# Mutating an antibody Fv against ribosomal protein L27

Target, 60S ribosomal protein L27 from Pentapetalae: MVKFLKQNKAVILLQGRYAGKKAVIIRSFDDGNRERPYGHCLVAGLKKYPSKLIRKDSAKKTAKKSRVKCFIKVVNYQHLMPTRYTLDVDLKEVATLEALSSKDKKVAALKEAKAKLEERFKTGKNRWFFTKLRF

Starting Fv: VH: QVQLVQSGAEVKKPGASVKVSCKASGYKFDVKIMHWVRQAPGQGLEWIGYILIYEGFAYYNQKFKNRVTMTRDTSTSTAYMELSRLRSEDTAVYYCARYVISDDEDKPSGFIWGQGTTLTVSS VL: DIQMTQSPSSLSASVGDRVTITCKASQSFSSDGNSTLNWYQQKPGKAPKLLIYAASNLESGVPSRFSGSGSGTDFTLTISPVQAEDFATYYCQQNQGFILTFGAGTKLELK

Computed backbone of the complex, before any changes:
């Protein structure tokens, strides 16, 4: 299990508020820490997924369809399902444990993570990640 | 072509336990989750829980939490559901169902169901 | 947990009829335009068969006479026209993450 929970691995949350949502591992803590003495990950994920883009759409419509909402969360290994997909968006300096330490820092981190994820979506890469699961 | 083949029918007395198996065959998909669902005679479908085939983690419907154990053998791609302290109300057909998360943009996600295992609990 | 109320519990129809089955969730579970509600058909002695996923999407190999609609808490399965092979029990099923909830079922019988 630990071998599959590396940076840039795309995962699906199994429990909690965001159960069924896709996320990417930013950092893994295989040995845990004092506060969490178990394997856990810092993840960034999608609360709200973008809409499918159409070549004929105006720039304004494309921008609106490309909007996402994100979350940044610490998640126990047991509540993550690894996938074969990766997402190499550079969120390591944005999504940090320190960013979760205060409301202001978290809001700033979410805003920057949102922007980076929206730019990746607009490239057409990583389509699986930006498509919500069909239950 | 993924198939789920379940173990055969069981007859048990109250207080006993039953262990139902579900073997998956076919090519691998991105994510492997095995659900267990039962259907008492003349009744609807009732979800029991799921297990992650590779990770071994299980989550149970609260109704069954103290009586159900789900396990698997990854080398044989087989999932197991054990129900203990059986009662007559546990008489049902027990299904395994594999949730397949598509790794292809053109293929939908969905469930693949086993054929069912009939359990009869009677004195 | 979310409960699914399915109605009617049974109905009779003739071949060629249009029938409608409804399913109501106790809580809304999606705001993004797609619902996580599925519809299944089950014949006696058989496992359930998926017909409709995400409220309105037809599963591969399912005839177009089946259609689904709805969002939020209210969902509908329509069969038009009913064929002889459609006499069966129909279930709605909702996902909350990977937790499954089923409606009680609707038995469609030949009139």
């Amino acid at each position: 299990m630990v071998k599959f929970l590396k940076q840039n691995k795309a995962v699906i949350l199994l429990q909690g508020r965001y159960a069924g949502k896709k996320a990417v591992i930013i950092r893994s803590f295989d040995d845990g820490n004092r506060e969490r003495p178990y394997g856990h990950c810092l993840v960034a994920g999608l609360k709200k997924y973008p809409s499918k883009l159409i070549r004929k759409d105006s720039a304004k419509k494309t921008a609106k369809k490309s909007r996402v909402k994100c979350f940044i969360k610490v998640v126990n290994y047991q509540h993550l399902m690894p996938t074969r997909y990766t997402l190499d968006v550079d969120l390591k300096e944005v999504a940090t444990l320190e960013a979760l330490s205060s409301k202001d820092k978290k809001v700033a981190a979410l805003k920057e993570a949102k922007a980076k994820l929206e730019e990746r979506f607009k490239t057409g890469k990583n389509r699986w990640f930006f498509t919500k699961l069909r239950f | 072509q993924v198939q789920l083949v379940q173990s055969g029918a069981e007859v048990k007395k109250p207080g006993a336990s039953v262990k139902v198996s579900c073997k998956a065959s076919g090519y691998k998909f991105d994510v492997k989750i095995m659900h267990w669902v039962r259907q008492a005679p003349g009744q609807g479908l009732e979800w029991i829980g799921y297990i992650l085939i590779y990770e071994g983690f299980a989550y149970y419907n609260q109704k069954f939490k103290n009586r159900v154990t789900m396990t698997r053998d990854t080398s044989t791609s087989t999932a197991y559901m054990e129900l203990s302290r059986l009662r007559s109300e546990d008489t049902a057909v027990y299904y395994c169902a594999r949730y397949v998360i598509s790794d292809d943009e053109d293929k939908p996600s969905g469930f693949i169901w086993g054929q069912g295992t009939t359990l009869t609990v009677s004195s | 947990d979310i409960q699914m109320t399915q109605s009617p519990s049974s109905l009779s129809a003739s071949v060629g009829d249009r029938v409608t089955i409804t399913c109501k969730a106790s809580q809304s579970f999606s705001s993004d335009g797609n619902s996580t509600l599925n519809w299944y058909q089950q014949k006696p002695g058989k496992a359930p068969k998926l017909l409709i996923y995400a409220a309105s999407n037809l599963e591969s190999g399912v005839p177009s006479r089946f259609s689904g609609s709805g969002s939020g808490t209210d969902f509908t399965l329509t069969i038009s026209p009913v064929q002889a092979e459609d006499f069966a029990t129909y279930y709605c099923q909702q996902n909350q993450g990977f937790i499954l909830t089923f409606g009680a079922g609707t038995k469609l019988e030949l009139k």

The site is mostly loops and strands, with hydrophobic Leu14, Met81 and Phe135 alongside basic Arg84 and Arg134. Binder residues are marked VH or VL and numbered sequentially along each chain; unmarked residues are the target's. All structures and binding changes are computational predictions, unconfirmed by experiment. Each mutant is built on and compared with the incumbent, the best design so far.

## VH p.Phe57Asp

Problem: Is this mutation a gain, a loss or a wash?

Solution: A predicted loss, so the incumbent stays. VH Phe57 rests against Met1 and Gln78, whereas the mutant cannot be placed reliably. A small, charged side chain probably cannot replace the ring's packing.

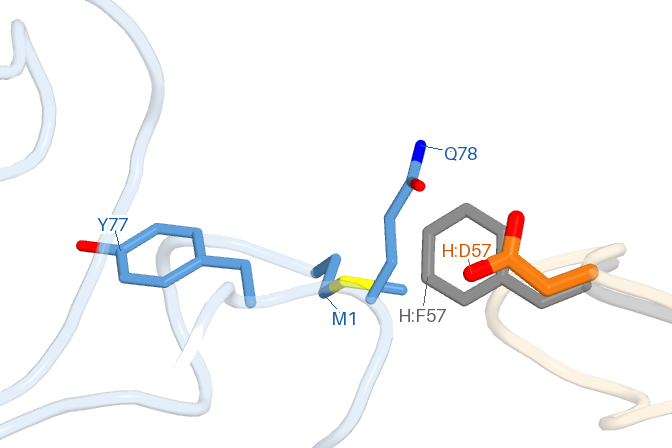
VH p.Phe57Asp overlaid on the incumbent's pose near Met1, Tyr77 and Gln78, with the old side chain gray, the new orange and target residues blue. Only one of the repeated predictions is pictured each time, with dashes for its possible hydrogen bonds; the text counts only contacts that most of the models share.

## VH p.Ser109Lys / VL p.Asp32Tyr / VL p.Tyr53Phe

Problem: Do these mutations improve recognition?

Solution: No, predicted recognition worsens greatly, and they are dropped. VH Ser109 and VL Tyr53 lie against Arg134, while VL Asp32 grazes Lys21, Lys47 and Lys48. Extra net positive charge may clash with these basic residues, but the mutant's pose is uncertain and no mutation is isolated.

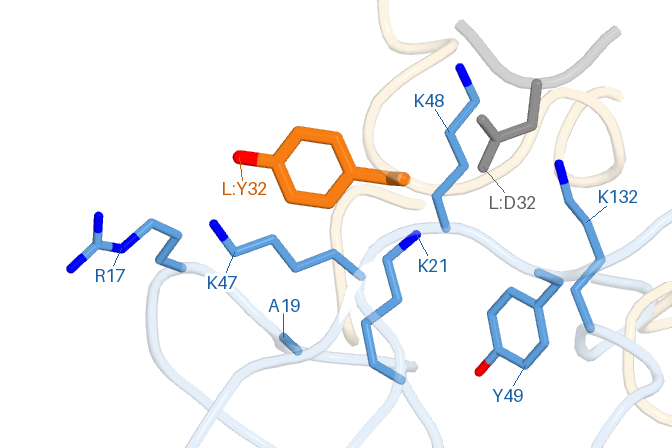
VL p.Asp32Tyr overlaid on the incumbent's pose near Lys21, Lys47 and Lys48.

## VH p.Tyr50Asn

Problem: Would this be worth keeping?

Solution: No, predicted binding declines. VH Tyr50 only brushes Leu14 and Gln15, yet asparagine leaves no dependable pose. The ring may support neighbouring side chains.

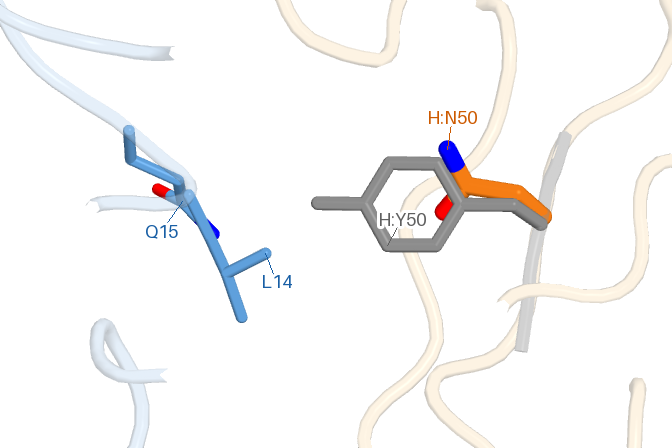
VH p.Tyr50Asn overlaid on the incumbent's pose near Leu14 and Gln15.

## VH p.Glu105Pro

Problem: Does this hurt binding?

Solution: No, it is predicted to help and is kept. A glancing contact with Arg134 gives way to one with Thr131, while VH Asp30 loses packing against Arg84 and VH Val31 against Met81. The contacts don't explain the gain; proline may usefully stiffen CDR-H3.

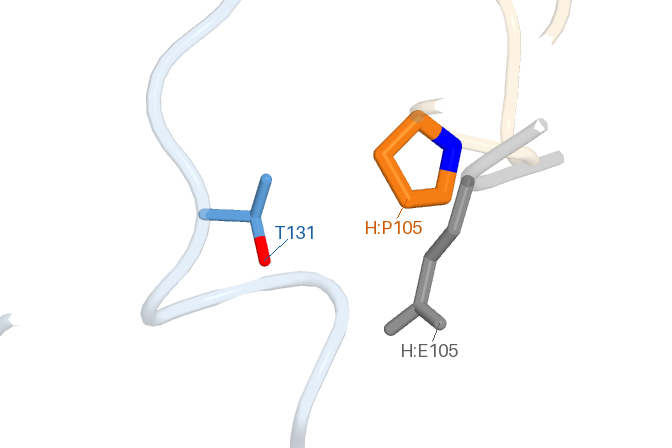
VH p.Glu105Pro near Thr131, with the old binder overlaid on the new pose.

## VL p.Gly33Glu

Problem: Is this bad news for binding?

Solution: Neither good nor bad, by prediction, so the incumbent stays. Both residues merely skim Lys21, with no salt bridge from glutamate, and VL Tyr53 loses its packing against Arg134.

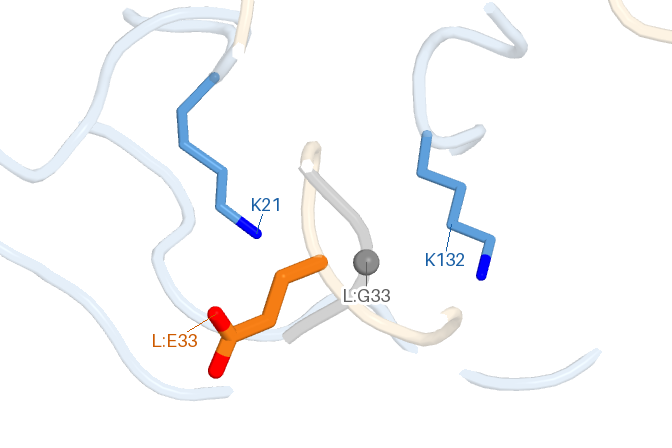
VL p.Gly33Glu near Lys21 and Lys132.

## VH p.Lys107Gly / VL p.Thr36Ser

Problem: How does this pair alter recognition?

Solution: Predicted recognition is essentially unchanged, and neither is kept. VH position 107 has no lasting contact either way. VL Ser36 settles against Phe135, which threonine only grazes, without evident benefit.

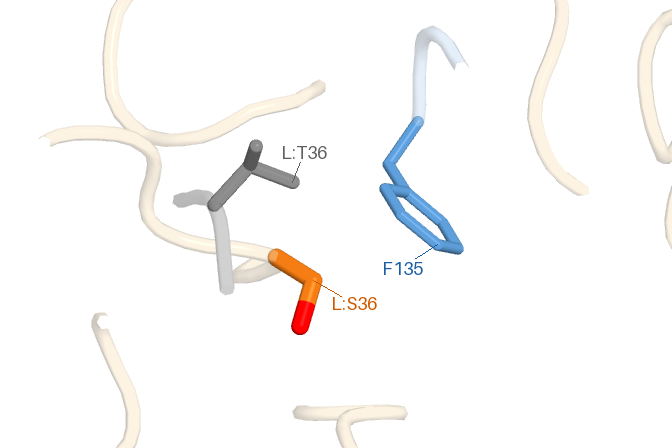
VL p.Thr36Ser beside Phe135.

## VL p.Gly33Asp / VL p.Asn38Leu / VL p.Gly97Val

Problem: Gain, loss or wash?

Solution: A predicted loss, so all are dropped. In the incumbent, VL Gly33 brushes Lys21, VL Asn38 brushes Phe135, and VL Gly97 skims Ala19, Gly20 and Phe135. Branched side chains may crowd Phe135, but the mutant has no reliable pose and blame cannot be apportioned.

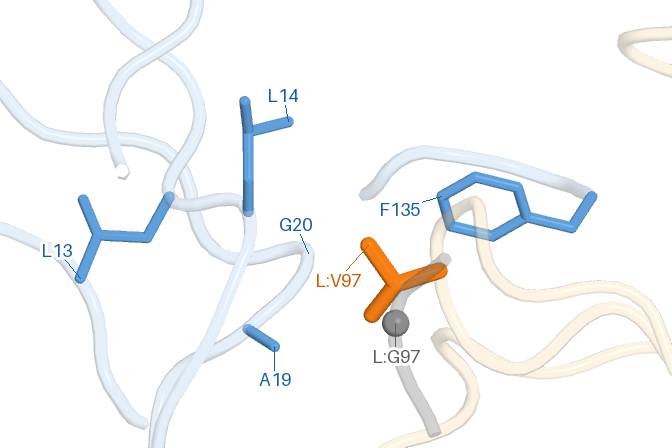
VL p.Gly97Val near Ala19, Gly20 and Phe135.

## VL p.Asn95Gln

Problem: Does this improve recognition?

Solution: No, predicted recognition barely changes, and the incumbent stays. Either amide sits against Phe135, so the extra methylene seems tolerated but unhelpful.

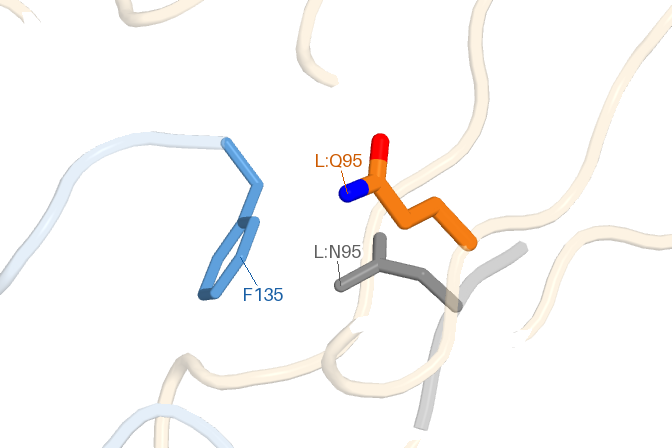
VL p.Asn95Gln beside Phe135.

## VH p.Val31Leu / VH p.Glu55Asn / VH p.Asp103Glu

Problem: Would these be worth keeping?

Solution: Yes, predicted binding improves, making this the incumbent. VH Leu31 reaches Phe4, where valine has no stable contact. VH Asn55 trades glutamate's packing against Met1 and Pro82 for light contact with Met1, Tyr77 and Gln78. VH Glu103 preserves the Arg84 salt bridge and adds a backbone hydrogen bond to Tyr85.

Nearby, VH Tyr54 now meets Pro82 and hydrogen-bonds to the backbones of Tyr77 and Leu80. Longer reach and a resettled CDR-H2 may both contribute.

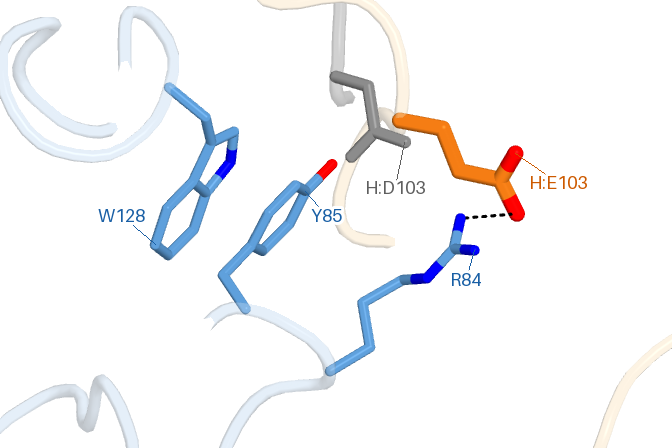
VH p.Asp103Glu near Arg84, Tyr85 and Trp128.

## VH p.Asn55Phe / VL p.Tyr53Asp

Problem: Does this pair hurt binding?

Solution: Yes, predicted binding suffers, and both are dropped. VH Phe55 lies against Val2, Leu5 and Tyr77, VL Asp53 replaces packing against Arg134 with a salt bridge, and other VH packing grows. However, VH Tyr54 loses its hydrogen bonds to Tyr77 and Leu80, which may outweigh those additions.

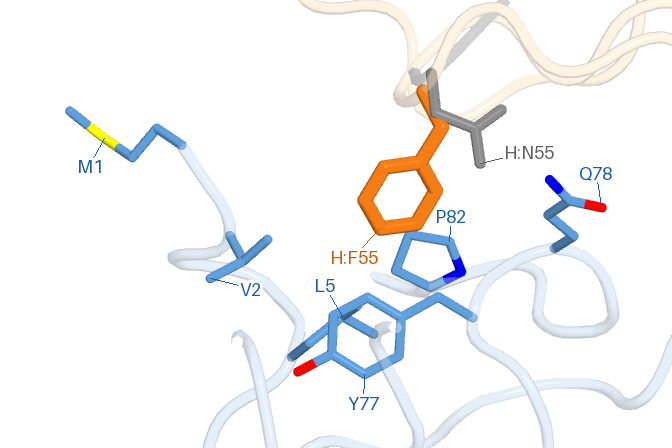
VH p.Asn55Phe near Val2, Leu5 and Tyr77.

## VH p.Lys28Thr / VH p.Leu31Met / VL p.Gly33Glu

Problem: Are these bad news for binding?

Solution: No, the prediction is good news, and all are kept. Flexible VH Met31 retains Phe4 and adds Pro82 and Thr83. Elsewhere, new packing reaches Leu5, Ala19 and Thr131. Neither VH Thr28 nor VL Glu33 holds a contact, and the latter is neutral when tried alone, so methionine is a plausible but unproven cause.

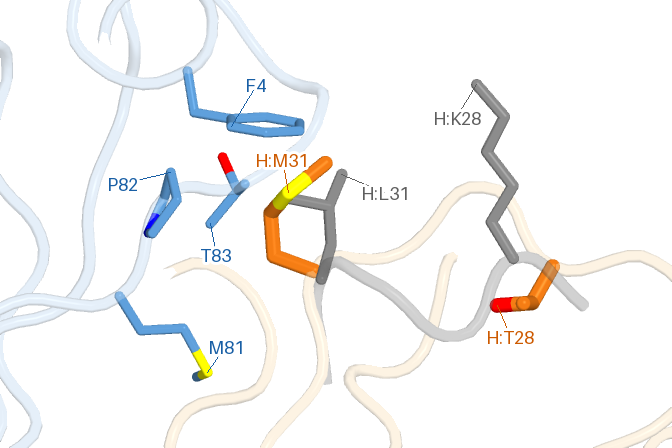
VH p.Leu31Met / VH p.Lys28Thr with Phe4, Met81, Pro82 and Thr83.

## VH p.Ile33Ala

Problem: How does this alter recognition?

Solution: Predicted recognition worsens, so the incumbent stays. VH Ile33 presses against Met81, which alanine scarcely reaches, and VL Phe98 loses Ile12. The shorter side chain probably leaves a gap in the hydrophobic packing.

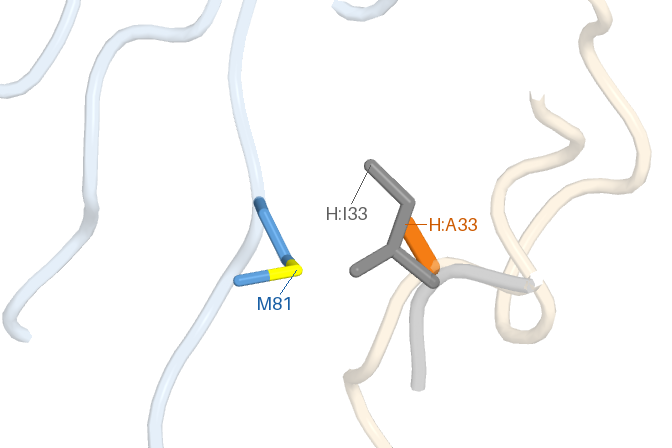
VH p.Ile33Ala beside Met81.

## VH p.Tyr99Leu

Problem: Gain, loss or wash?

Solution: A predicted gain, which is carried forward. Both side chains meet Phe135, but the surroundings shift: VH Leu52 gains Met81, VH Phe57 gains Gln15, and the backbone of VH Ser102 hydrogen-bonds to Trp128. Some contacts with Leu5, Ile12 and Ala19 disappear. The smaller leucine may let the loops seat better.

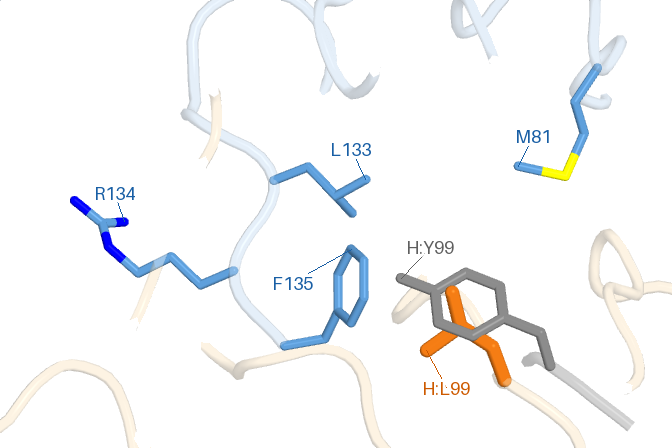
VH p.Tyr99Leu near Met81, Leu133, Arg134 and Phe135.

## VH p.Phe57Tyr

Problem: Does this improve recognition?

Solution: No, predicted recognition worsens, so phenylalanine stays. Tyrosine retains Gln78 and His79 and turns packing against Gln15 into a hydrogen bond. Despite new packing elsewhere, VH Tyr50 loses its own bond to Gln15, and VH Glu103 its bond to Tyr85. The hydroxyl may compete for an already satisfied partner.

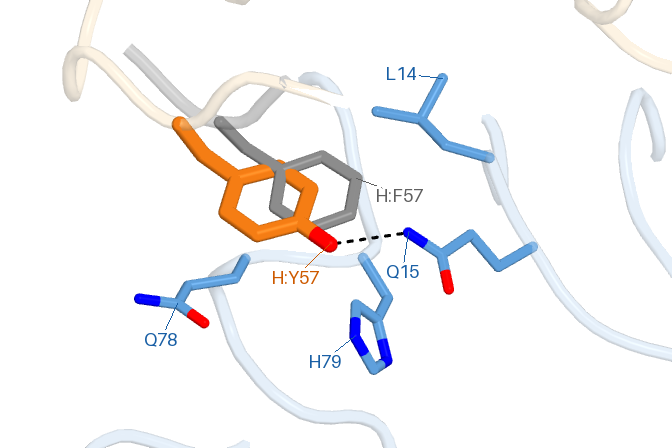
VH p.Phe57Tyr near Gln15, Gln78 and His79.

## VH p.Ile33Leu / VL p.Ser31Glu

Problem: Would this pair be worth keeping?

Solution: Yes, predicted binding improves, and both are kept. VH Leu33 retains Met81 and adds Leu14, while VL Glu31 gives up serine's faint contacts with Lys21 and Lys48. VH Asn55 gains a hydrogen bond to the Gln78 backbone, though VH Ile101 loses Met81 and VL Asn34 loses Gly20 and Leu133. Leucine's branching may fit better, or the added acid may suit this basic target; neither is tested alone.

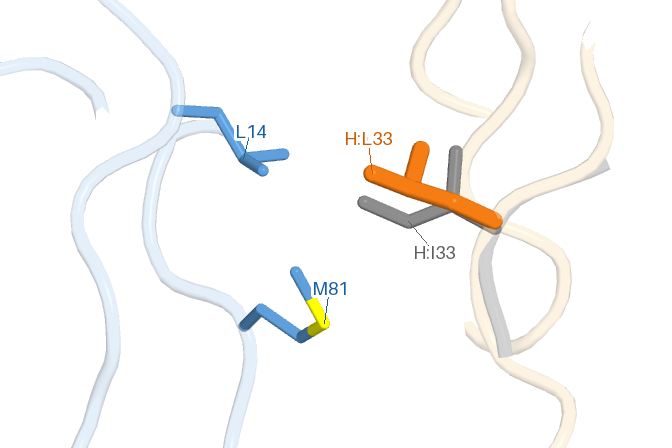
VH p.Ile33Leu beside Leu14 and Met81.

## What the target wants

The best design, predicted to bind far better than the start: VH: QVQLVQSGAEVKKPGASVKVSCKASGYTFDMKLMHWVRQAPGQGLEWIGYILIYNGFAYYNQKFKNRVTMTRDTSTSTAYMELSRLRSEDTAVYYCARLVISEDPDKPSGFIWGQGTTLTVSS VL: DIQMTQSPSSLSASVGDRVTITCKASQSFSEDENSTLNWYQQKPGKAPKLLIYAASNLESGVPSRFSGSGSGTDFTLTISPVQAEDFATYYCQQNQGFILTFGAGTKLELK

It carries VH p.Lys28Thr / p.Val31Met / p.Ile33Leu / p.Glu55Asn / p.Tyr99Leu / p.Asp103Glu / p.Glu105Pro and VL p.Ser31Glu / p.Gly33Glu, and its interface is modelled confidently.

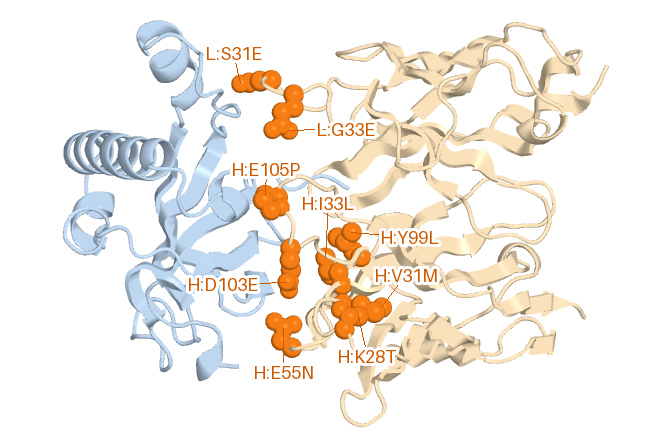
The final complex, with the target pale blue, the binder pale orange and changed side chains as orange spheres.

The predictions favor hydrophobic cover for Leu14, Met81 and Phe135, supplied by VH Leu33, VH Leu52, VH Leu99, VH Phe111 and VL Phe98. In CDR-H2 they favor VH Phe57 for packing, with VH Tyr50, VH Tyr54 and VH Asn55 hydrogen-bonding to the target's backbone. In CDR-H3 they favor VH Pro105, which ends up against Arg127, Trp128 and Thr131, and acids facing arginines: VH Glu103 at Arg84 and VH Asp106 at Arg127.

They disfavor alanine at VH position 33, asparagine at VH position 50, and aspartate or tyrosine at VH position 57. Combined mutations caution, less certainly, against added positive charge near Arg134, branched side chains at VL positions 38 and 97, and new contacts that cost existing backbone hydrogen bonds.